# Mutational analysis of an antibody Fv designed against an acyl carrier protein

The target was the acyl carrier protein of a Clostridiaceae bacterium.

Target sequence: MTDLSSDLQRGEPDSTGDPRERIGLDDPVMRRKERIYDTLIDLVTEMDDLSPTDIKPETEIVHDLGLDSLQVYELVIDLESRFEIRISDDELERVNTVQDVVDLIYGMTSE

Starting Fv, numbered sequentially along each chain: VH: QVQLKESGPGILQPSQTLSLTCSFSGFSLSKRRMSASWIRQPSGKGLEWLAHILSQDRKYYNPSLKSRLKISKDTSNNQVFLKITSVDTADTATYYCVQLSSDYWGQGTSVTVSS VL: DIVLTQSPGSLAVSLGQRATISCRASESVPSDILTDRHWYQQKPGQPPKLLIYRRRYDTSGIPDRFSGSGSRTDFTLTINPVEADDVATYYCQQDWGLTITFGAGTKLEIK

The predicted pose of the binder on its target:
Amino acid sequence: MTDLSSDLQRGEPDSTGDPRERIGLDDPVMRRKERIYDTLIDLVTEMDDLSPTDIKPETEIVHDLGLDSLQVYELVIDLESRFEIRISDDELERVNTVQDVVDLIYGMTSE
Amino acid sequence: QVQLKESGPGILQPSQTLSLTCSFSGFSLSKRRMSASWIRQPSGKGLEWLAHILSQDRKYYNPSLKSRLKISKDTSNNQVFLKITSVDTADTATYYCVQLSSDYWGQGTSVTVSS
Amino acid sequence: DIVLTQSPGSLAVSLGQRATISCRASESVPSDILTDRHWYQQKPGQPPKLLIYRRRYDTSGIPDRFSGSGSRTDFTLTINPVEADDVATYYCQQDWGLTITFGAGTKLEIK
């Protein structure tokens, strides 16, 4: 019965609510990261003929996808163009997983 | 199946400009990431990388040769070009067009700069 | 420029034995999504063929008897056991900053 969005917005006392129920309902950060993730998956699967279902947030760019340095730079160029950003080599040195790329792009962009 | 084919002048004189063409065929219909590299090999010697051209026209050159190299592409015709200015006999080699990400190599084209 | 020094320049090994080819970089080469070291095999009259992607072997179409190992400055290609089809020249390669350099090559022969 409780409309979770409406209850949160009205400041209704949460006398019995499970914190985990409120945590997962509406997260604009997560929604924007999901859009970035979907864009990233589209670009990667064009590059290597991989299936989107074989890629997860924890997938490692080098180890699991097997991308070489040229493919990584092609991906970077595509991401820079798509998101209208510039990604430095220093920023890329800390990237290991698909989620790391999403987080990097998220930090460099605004809605 | 992807194929790369180099073409060039075969023989030229010192101080001329070497012009090489790489023609791609057998691409998938989504060939949005047309990247290419040039690598050369003098007869009986090792490999020397010359240049990359990536999507969106980003270009990378061997620093020791950069002032003499120009790479370009014509994506509508599936071609990549390399020019090397002011050639001398040290530029005599087999020249390969390469798509490194897929490990596709052309057969190579032999270039001789006659003394 | 990062100079790669291969040793030995040539190597003669009996069938079934182990061959080890060394490559030393003039500077430390990172191992990350932007950069690593690779090995190529070239048989006479043919273009080179990628043998070891990054410092580790790549299993796609490459026999398990080829392996790569080492550090940012010293890395090796091991062929164990050596077979007749392995007669070729082997090149190490690095790609830091998309600036590619190759070692001078090691010719492997069967004695």

All structures and effects reported here were computationally predicted rather than measured.

## 1. Heavy-chain Leu54→Glu/Gln56→Ile

In CDR-H2, Leu54 rested against the target's Leu70 and Glu74, while Gln56 grazed its Asp78. The double mutant underperformed the starting design in silico and could not be placed reliably. A carboxylate beside target Glu74 may have been repelled, although the two mutations were not separated.

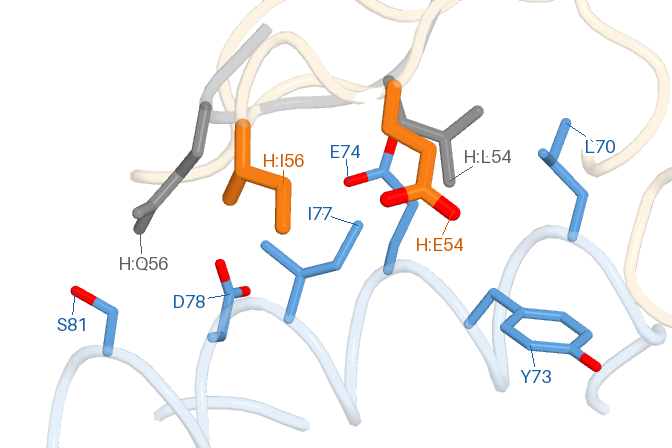
Heavy-chain Leu54→Glu/Gln56→Ile, laid onto the earlier pose near target Leu70, Glu74 and Asp78, with old side chains gray, new ones orange and target residues blue. Each close-up shows one of several predicted models, with close polar atoms joined by dashes; the text follows the consensus of the predictions, so the two can differ.

## 2. Heavy-chain Tyr60→Phe

Tyr60, also in CDR-H2, made only marginal contact with target Tyr73. Predicted binding was improved, and this variant became the working design. Phe60 packed against Tyr73, suggesting that the ring settled more readily without its hydroxyl. Elsewhere, heavy-chain Arg32 took over a salt bridge to target Glu46 from Arg33, and light-chain Tyr57 met target His63.

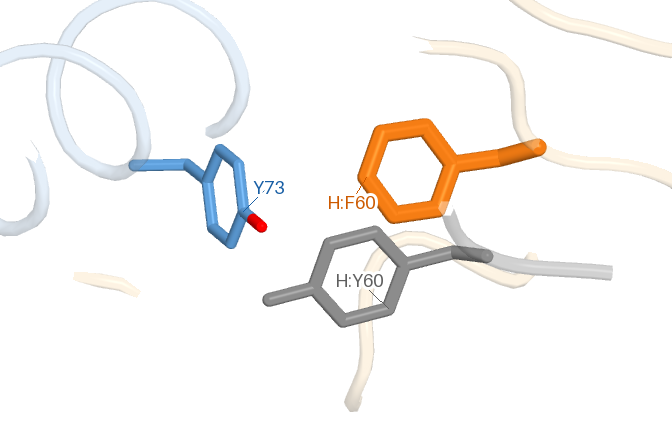
Heavy-chain Tyr60→Phe beside target Tyr73.

## 3. Heavy-chain Arg33→Leu/light-chain Leu98→Tyr

Arg33 of CDR-H1 hydrogen-bonded to the backbone of target Leu43 and lay against Met47. Leu98 of CDR-L3 covered the target's Ser69, Leu70 and Tyr73. The combination was computed to be unfavorable, and its binding mode was uncertain. Either the loss of arginine's charge and hydrogen bonding or crowding by the tyrosine could have been responsible.

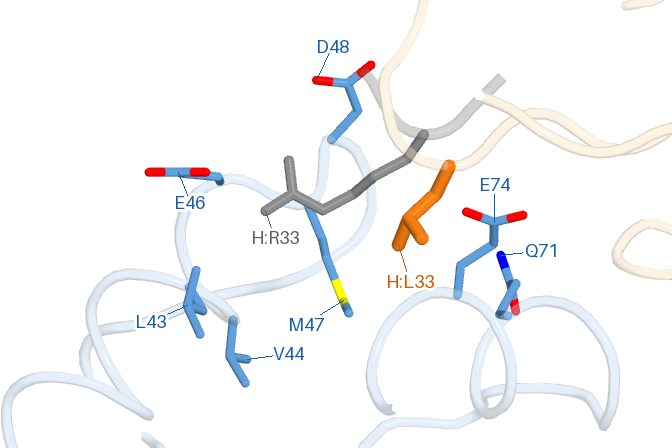
Heavy-chain Arg33→Leu near target Leu43, Glu46 and Met47.

## 4. Light-chain Asp32→Phe

Asp32 of CDR-L1 lay against target Glu93, bringing two negative charges together. Predicted affinity decreased, and no dependable pose emerged. Removing the apparent repulsion was therefore insufficient, perhaps because a large nonpolar ring suited this acidic surface poorly.

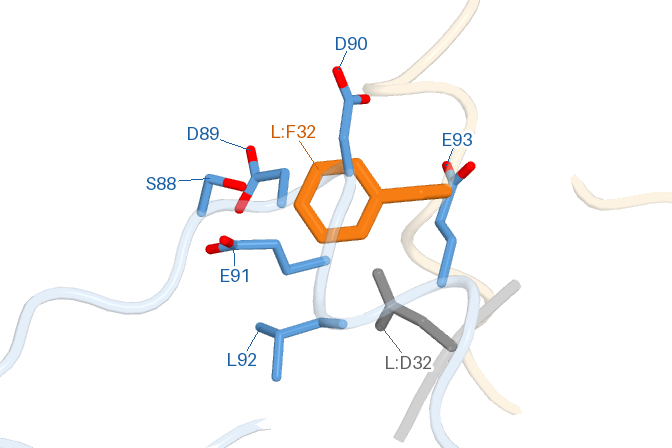
Light-chain Asp32→Phe, laid onto the earlier pose near target Leu92 and Glu93.

## 5. Light-chain Ile33→Val

The neighboring Ile33 occupied a hydrophobic pocket formed by the target's Ile61, Val62, Val72, Leu92 and Val95. Predicted binding was essentially unchanged, so isoleucine was retained. Valine, one carbon shorter, kept every partner except Ile61, which implied that this contact contributed little.

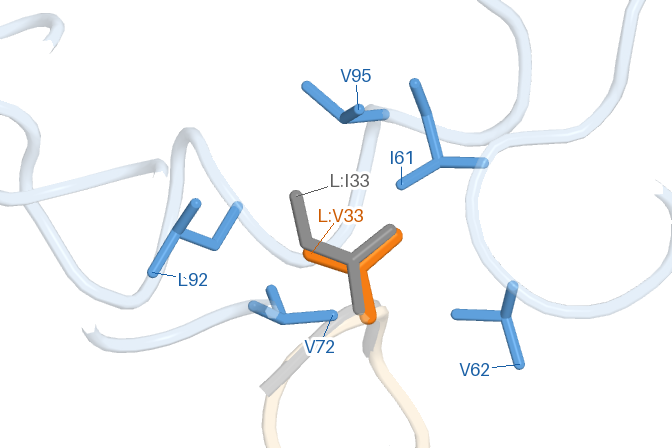
Light-chain Ile33→Val among target Ile61, Val62, Val72, Leu92 and Val95.

## 6. Light-chain Ile33→Phe

This step put an aromatic ring in place of the isoleucine that filled the same pocket. Predicted affinity decreased sharply, leaving no credible pose. Since valine had been tolerated, the pocket probably accepted compact aliphatic groups but lacked room for phenylalanine.

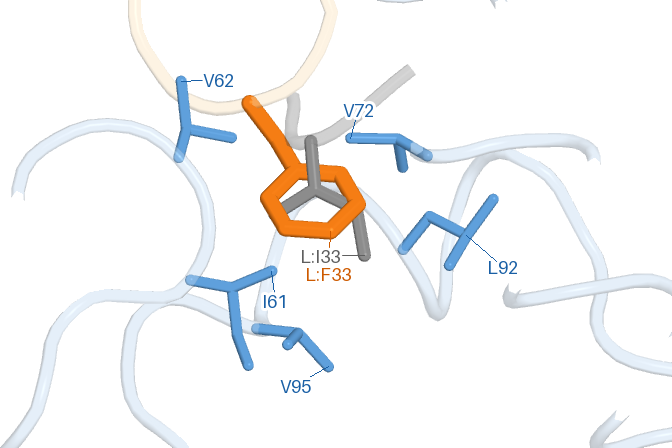
Light-chain Ile33→Phe with target Ile61, Val62, Val72, Leu92 and Val95.

## 7. Heavy-chain Arg33→Ala/light-chain Leu34→Thr

Arg33 engaged the target's Leu43 backbone and Met47. Leu34 of CDR-L1 formed a backbone hydrogen bond with target Ser69 and packed against Val72, Tyr73 and Leu92. The variant underperformed by a wide margin in silico, and its placement was unresolved. Both mutations shortened interface side chains and plausibly removed packing, but their individual costs remained unknown.

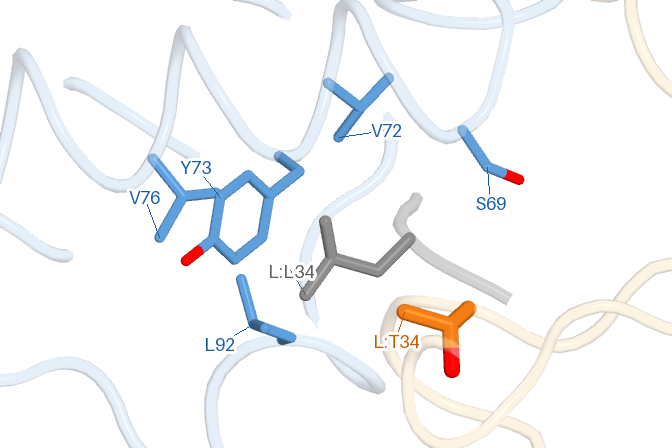
Light-chain Leu34→Thr, laid onto the earlier pose near target Ser69, Val72, Tyr73 and Leu92.

## 8. Light-chain Leu34→Ile

Here Leu34, which lay on the target's Val72, Tyr73 and Leu92, was exchanged for its isomer. The mutation was computed to be favorable and joined heavy-chain Phe60 in the working design. Ile34 preserved the backbone bond to Ser69 and the packing on Val72 and Tyr73, while trading Leu92 for Val76. Light-chain Asp32 also lost its close approach to the charge of target Glu93. Different branching, with no loss of hydrophobic bulk, may have fitted this surface better.

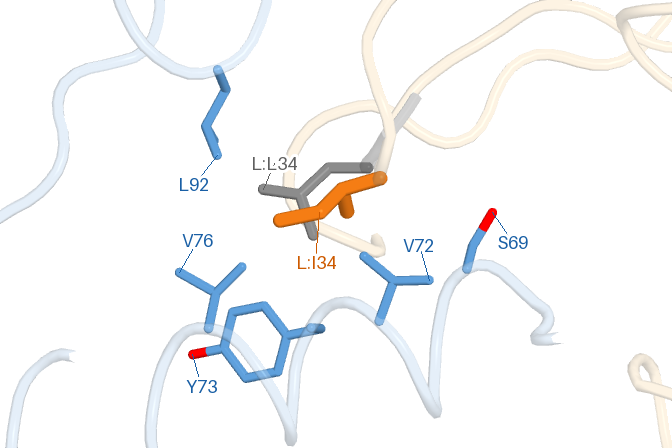
Light-chain Leu34→Ile with target Ser69, Val72, Tyr73, Val76 and Leu92.

## 9. Heavy-chain Leu54→Ser

In the working design, Leu54 spanned the target's Leu70, Tyr73 and Glu74. Predicted binding was greatly reduced. Ser54 hydrogen-bonded to Glu74 but gave up the packing, and heavy-chain Arg33 lost its contacts with target Met47 and Asp78. Even with a new salt bridge from heavy-chain Arg58 to Glu74, polar contacts apparently could not replace nonpolar bulk, a reading consistent with step 1.

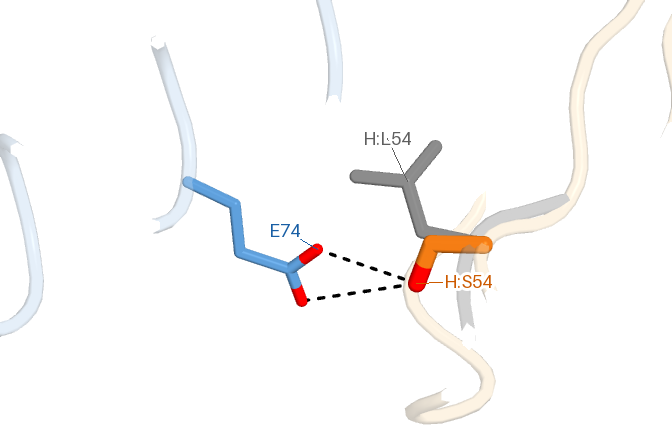
Heavy-chain Leu54→Ser beside target Glu74, with the old binder laid onto the new pose.

## 10. Heavy-chain Arg58→Tyr

Arg58 of CDR-H2 only brushed the target's Tyr73 and Ile77. The variant performed comparably in silico and was not adopted. Tyr58 packed on Ile77, and heavy-chain Gln56 on target Glu74, but these additions brought no evident benefit, suggesting a permissive, peripheral position.

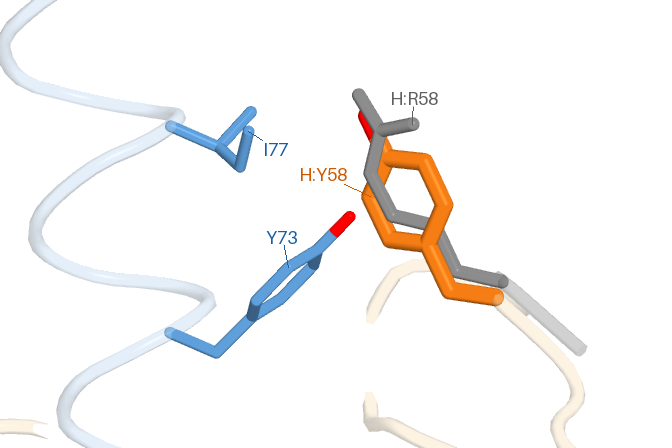
Heavy-chain Arg58→Tyr near target Tyr73 and Ile77.

## 11. Heavy-chain Ser37→Asn

Ser37 of CDR-H1 lay just within reach of target Leu70. The mutation was computed to be strongly unfavorable. Asn37 made no persistent contact with the target, and losing so slight an interaction did not explain the effect. The larger side chain may have disturbed packing within the Fv.

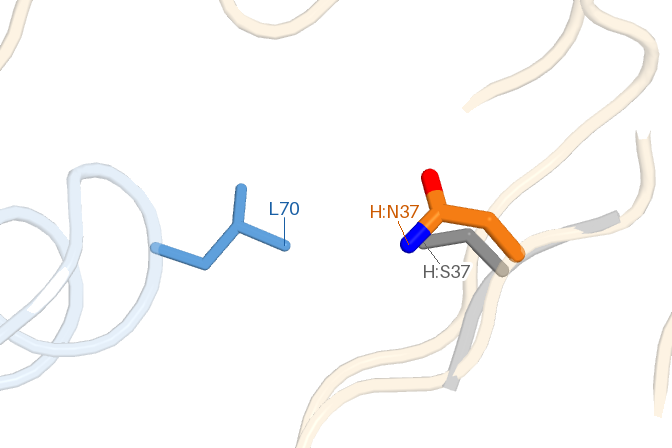
Heavy-chain Ser37→Asn near target Leu70.

## 12. Heavy-chain Gln56→Glu

Gln56 was linked to target Glu74 by a backbone hydrogen bond. A large decrease in predicted affinity followed. The pose shifted, Glu56 had no stable partner, and heavy-chain Ser55 and Ser35 lost their contacts with target Glu74 and Leu70, respectively. Because glutamate closely matches glutamine in size, repulsion from the acidic target helix was the likely cause.

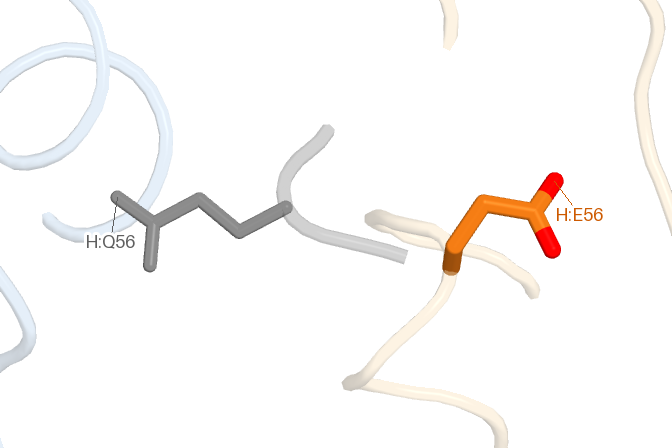
Heavy-chain Gln56→Glu, with the old binder laid onto the new pose and no target residue close enough to be drawn.

## 13. Light-chain Arg55→Asp

Arg55 of CDR-L2 had no consistent contact with the target. The charge reversal left predicted binding about the same, and arginine was kept. Asp55 was equally disengaged, which probably explained the tolerance. Light-chain Asp36 gained hydrogen bonds to target Ser69, while light-chain Ile34 lost its packing on target Tyr73 and Val76, so these changes may also have offset one another.

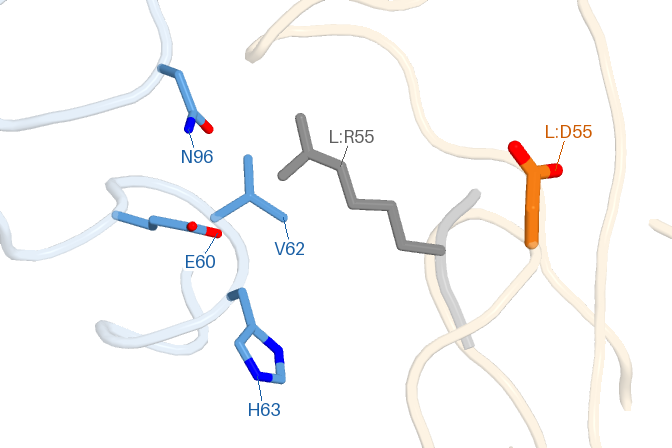
Light-chain Arg55→Asp near target Glu60, Val62, His63 and Asn96.

## 14. Heavy-chain Arg33→Glu

By this step, Arg33 formed salt bridges with the target's Glu46 and Asp78 and still rested on Met47. The variant fell far below the working design in silico and yielded no trustworthy pose. Glutamate presumably turned attraction into repulsion. Steps 3 and 7 also fitted a preference for arginine, although only this step isolated the position.

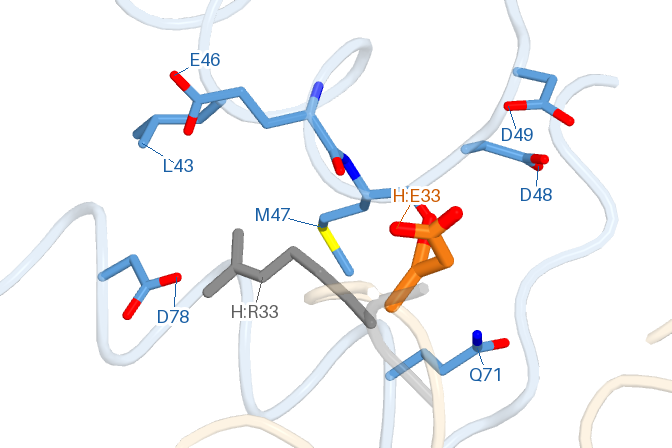
Heavy-chain Arg33→Glu near target Glu46, Met47 and Asp78.

## 15. Heavy-chain Ser35→Arg/light-chain Leu98→Gly

Both original residues touched target Leu70, and Leu98 also reached Ser69 and Tyr73. Predicted binding was severely reduced, and the complex could not be modelled with confidence. Arginine may have overfilled the space beside Leu70, or glycine may have left that hydrophobic patch uncovered; the paired mutations could not distinguish these explanations.

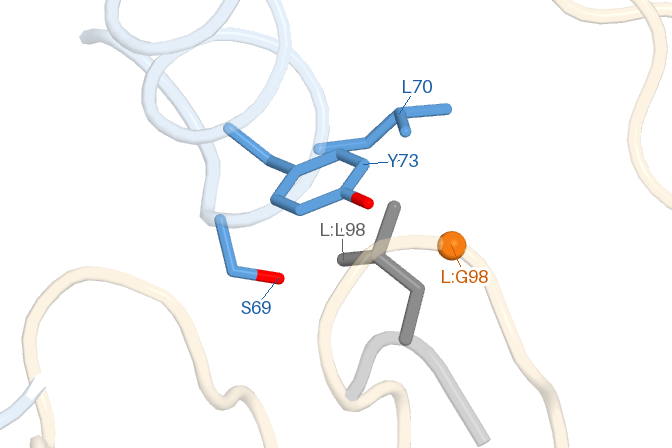
Light-chain Leu98→Gly near target Ser69, Leu70 and Tyr73.

## 16. Heavy-chain Gln56→Ser/light-chain Asp95→Glu

Gln56 bonded through its backbone to target Glu74, and Asp95 of CDR-L3 hydrogen-bonded to target Ser69. Predicted affinity increased, and both mutations were carried forward. Ser56 formed a side-chain hydrogen bond with Glu74, while the longer Glu95 packed on Ser69 and bonded to both its hydroxyl and its backbone. Heavy-chain His52 and Arg58 gained polar contacts with target Asp68 and Glu74, respectively, although heavy-chain Arg33 lost its bridge to target Asp78. A richer hydrogen-bond network probably helped, but neither mutation could be credited alone.

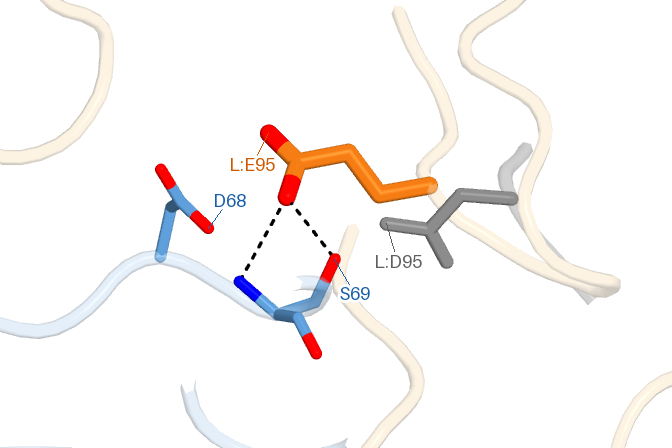
Light-chain Asp95→Glu beside target Asp68 and Ser69.

## The resulting design and the preferences of the target

The best design combined heavy-chain Gln56→Ser/Tyr60→Phe with light-chain Leu34→Ile/Asp95→Glu. It far outperformed the starting Fv in silico, although its interface was predicted with only moderate confidence.

Final sequence: VH: QVQLKESGPGILQPSQTLSLTCSFSGFSLSKRRMSASWIRQPSGKGLEWLAHILSSDRKFYNPSLKSRLKISKDTSNNQVFLKITSVDTADTATYYCVQLSSDYWGQGTSVTVSS VL: DIVLTQSPGSLAVSLGQRATISCRASESVPSDIITDRHWYQQKPGQPPKLLIYRRRYDTSGIPDRFSGSGSRTDFTLTINPVEADDVATYYCQQEWGLTITFGAGTKLEIK

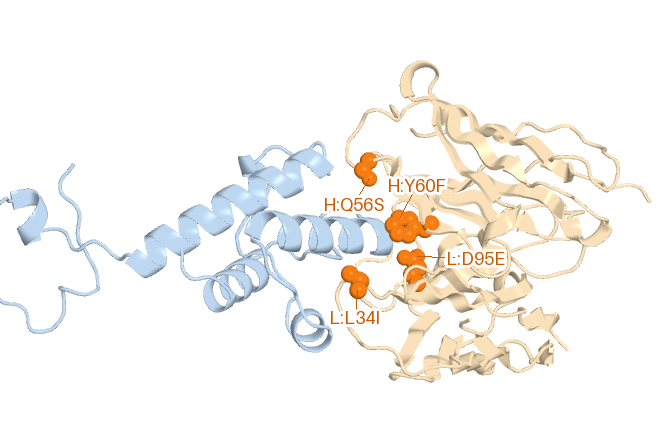
The final complex, with the target pale blue, the binder pale orange and side chains that differ from the start shown as orange spheres.

The predictions favored closely fitted nonpolar side chains on and beside the target helix running from Ser69 to Asp78. Light-chain position 33 accepted isoleucine or valine in the pocket around target Val62, Val72, Leu92 and Val95, and position 34 favored isoleucine over leucine. In the heavy chain, leucine was preferred at 54 and phenylalanine at 60, the latter covering target Leu70 and Tyr73. Light-chain Leu98 shared that patch, but was never mutated alone.

Around these contacts, the predictions favored polar groups complementary to an acidic surface. Heavy-chain Lys31 and Arg32 paired with target Asp49 and Glu46, and Arg33 was best retained, although its partners varied between models. The favored combination also placed a small neutral hydrogen-bond donor, heavy-chain Ser56, at target Glu74 and a long acceptor, light-chain Glu95, at target Ser69. Heavy-chain 58 and light-chain 55 each tolerated the one substitution tried.

The predictions argued against acidic residues at heavy-chain 33 and 56, phenylalanine at light-chain 32 and 33, a small polar residue at heavy-chain 54, and enlargement of heavy-chain Ser37 to asparagine. Overall, they favored conservative refinements of shape and hydrogen bonding that preserved both hydrophobic packing and charge complementarity.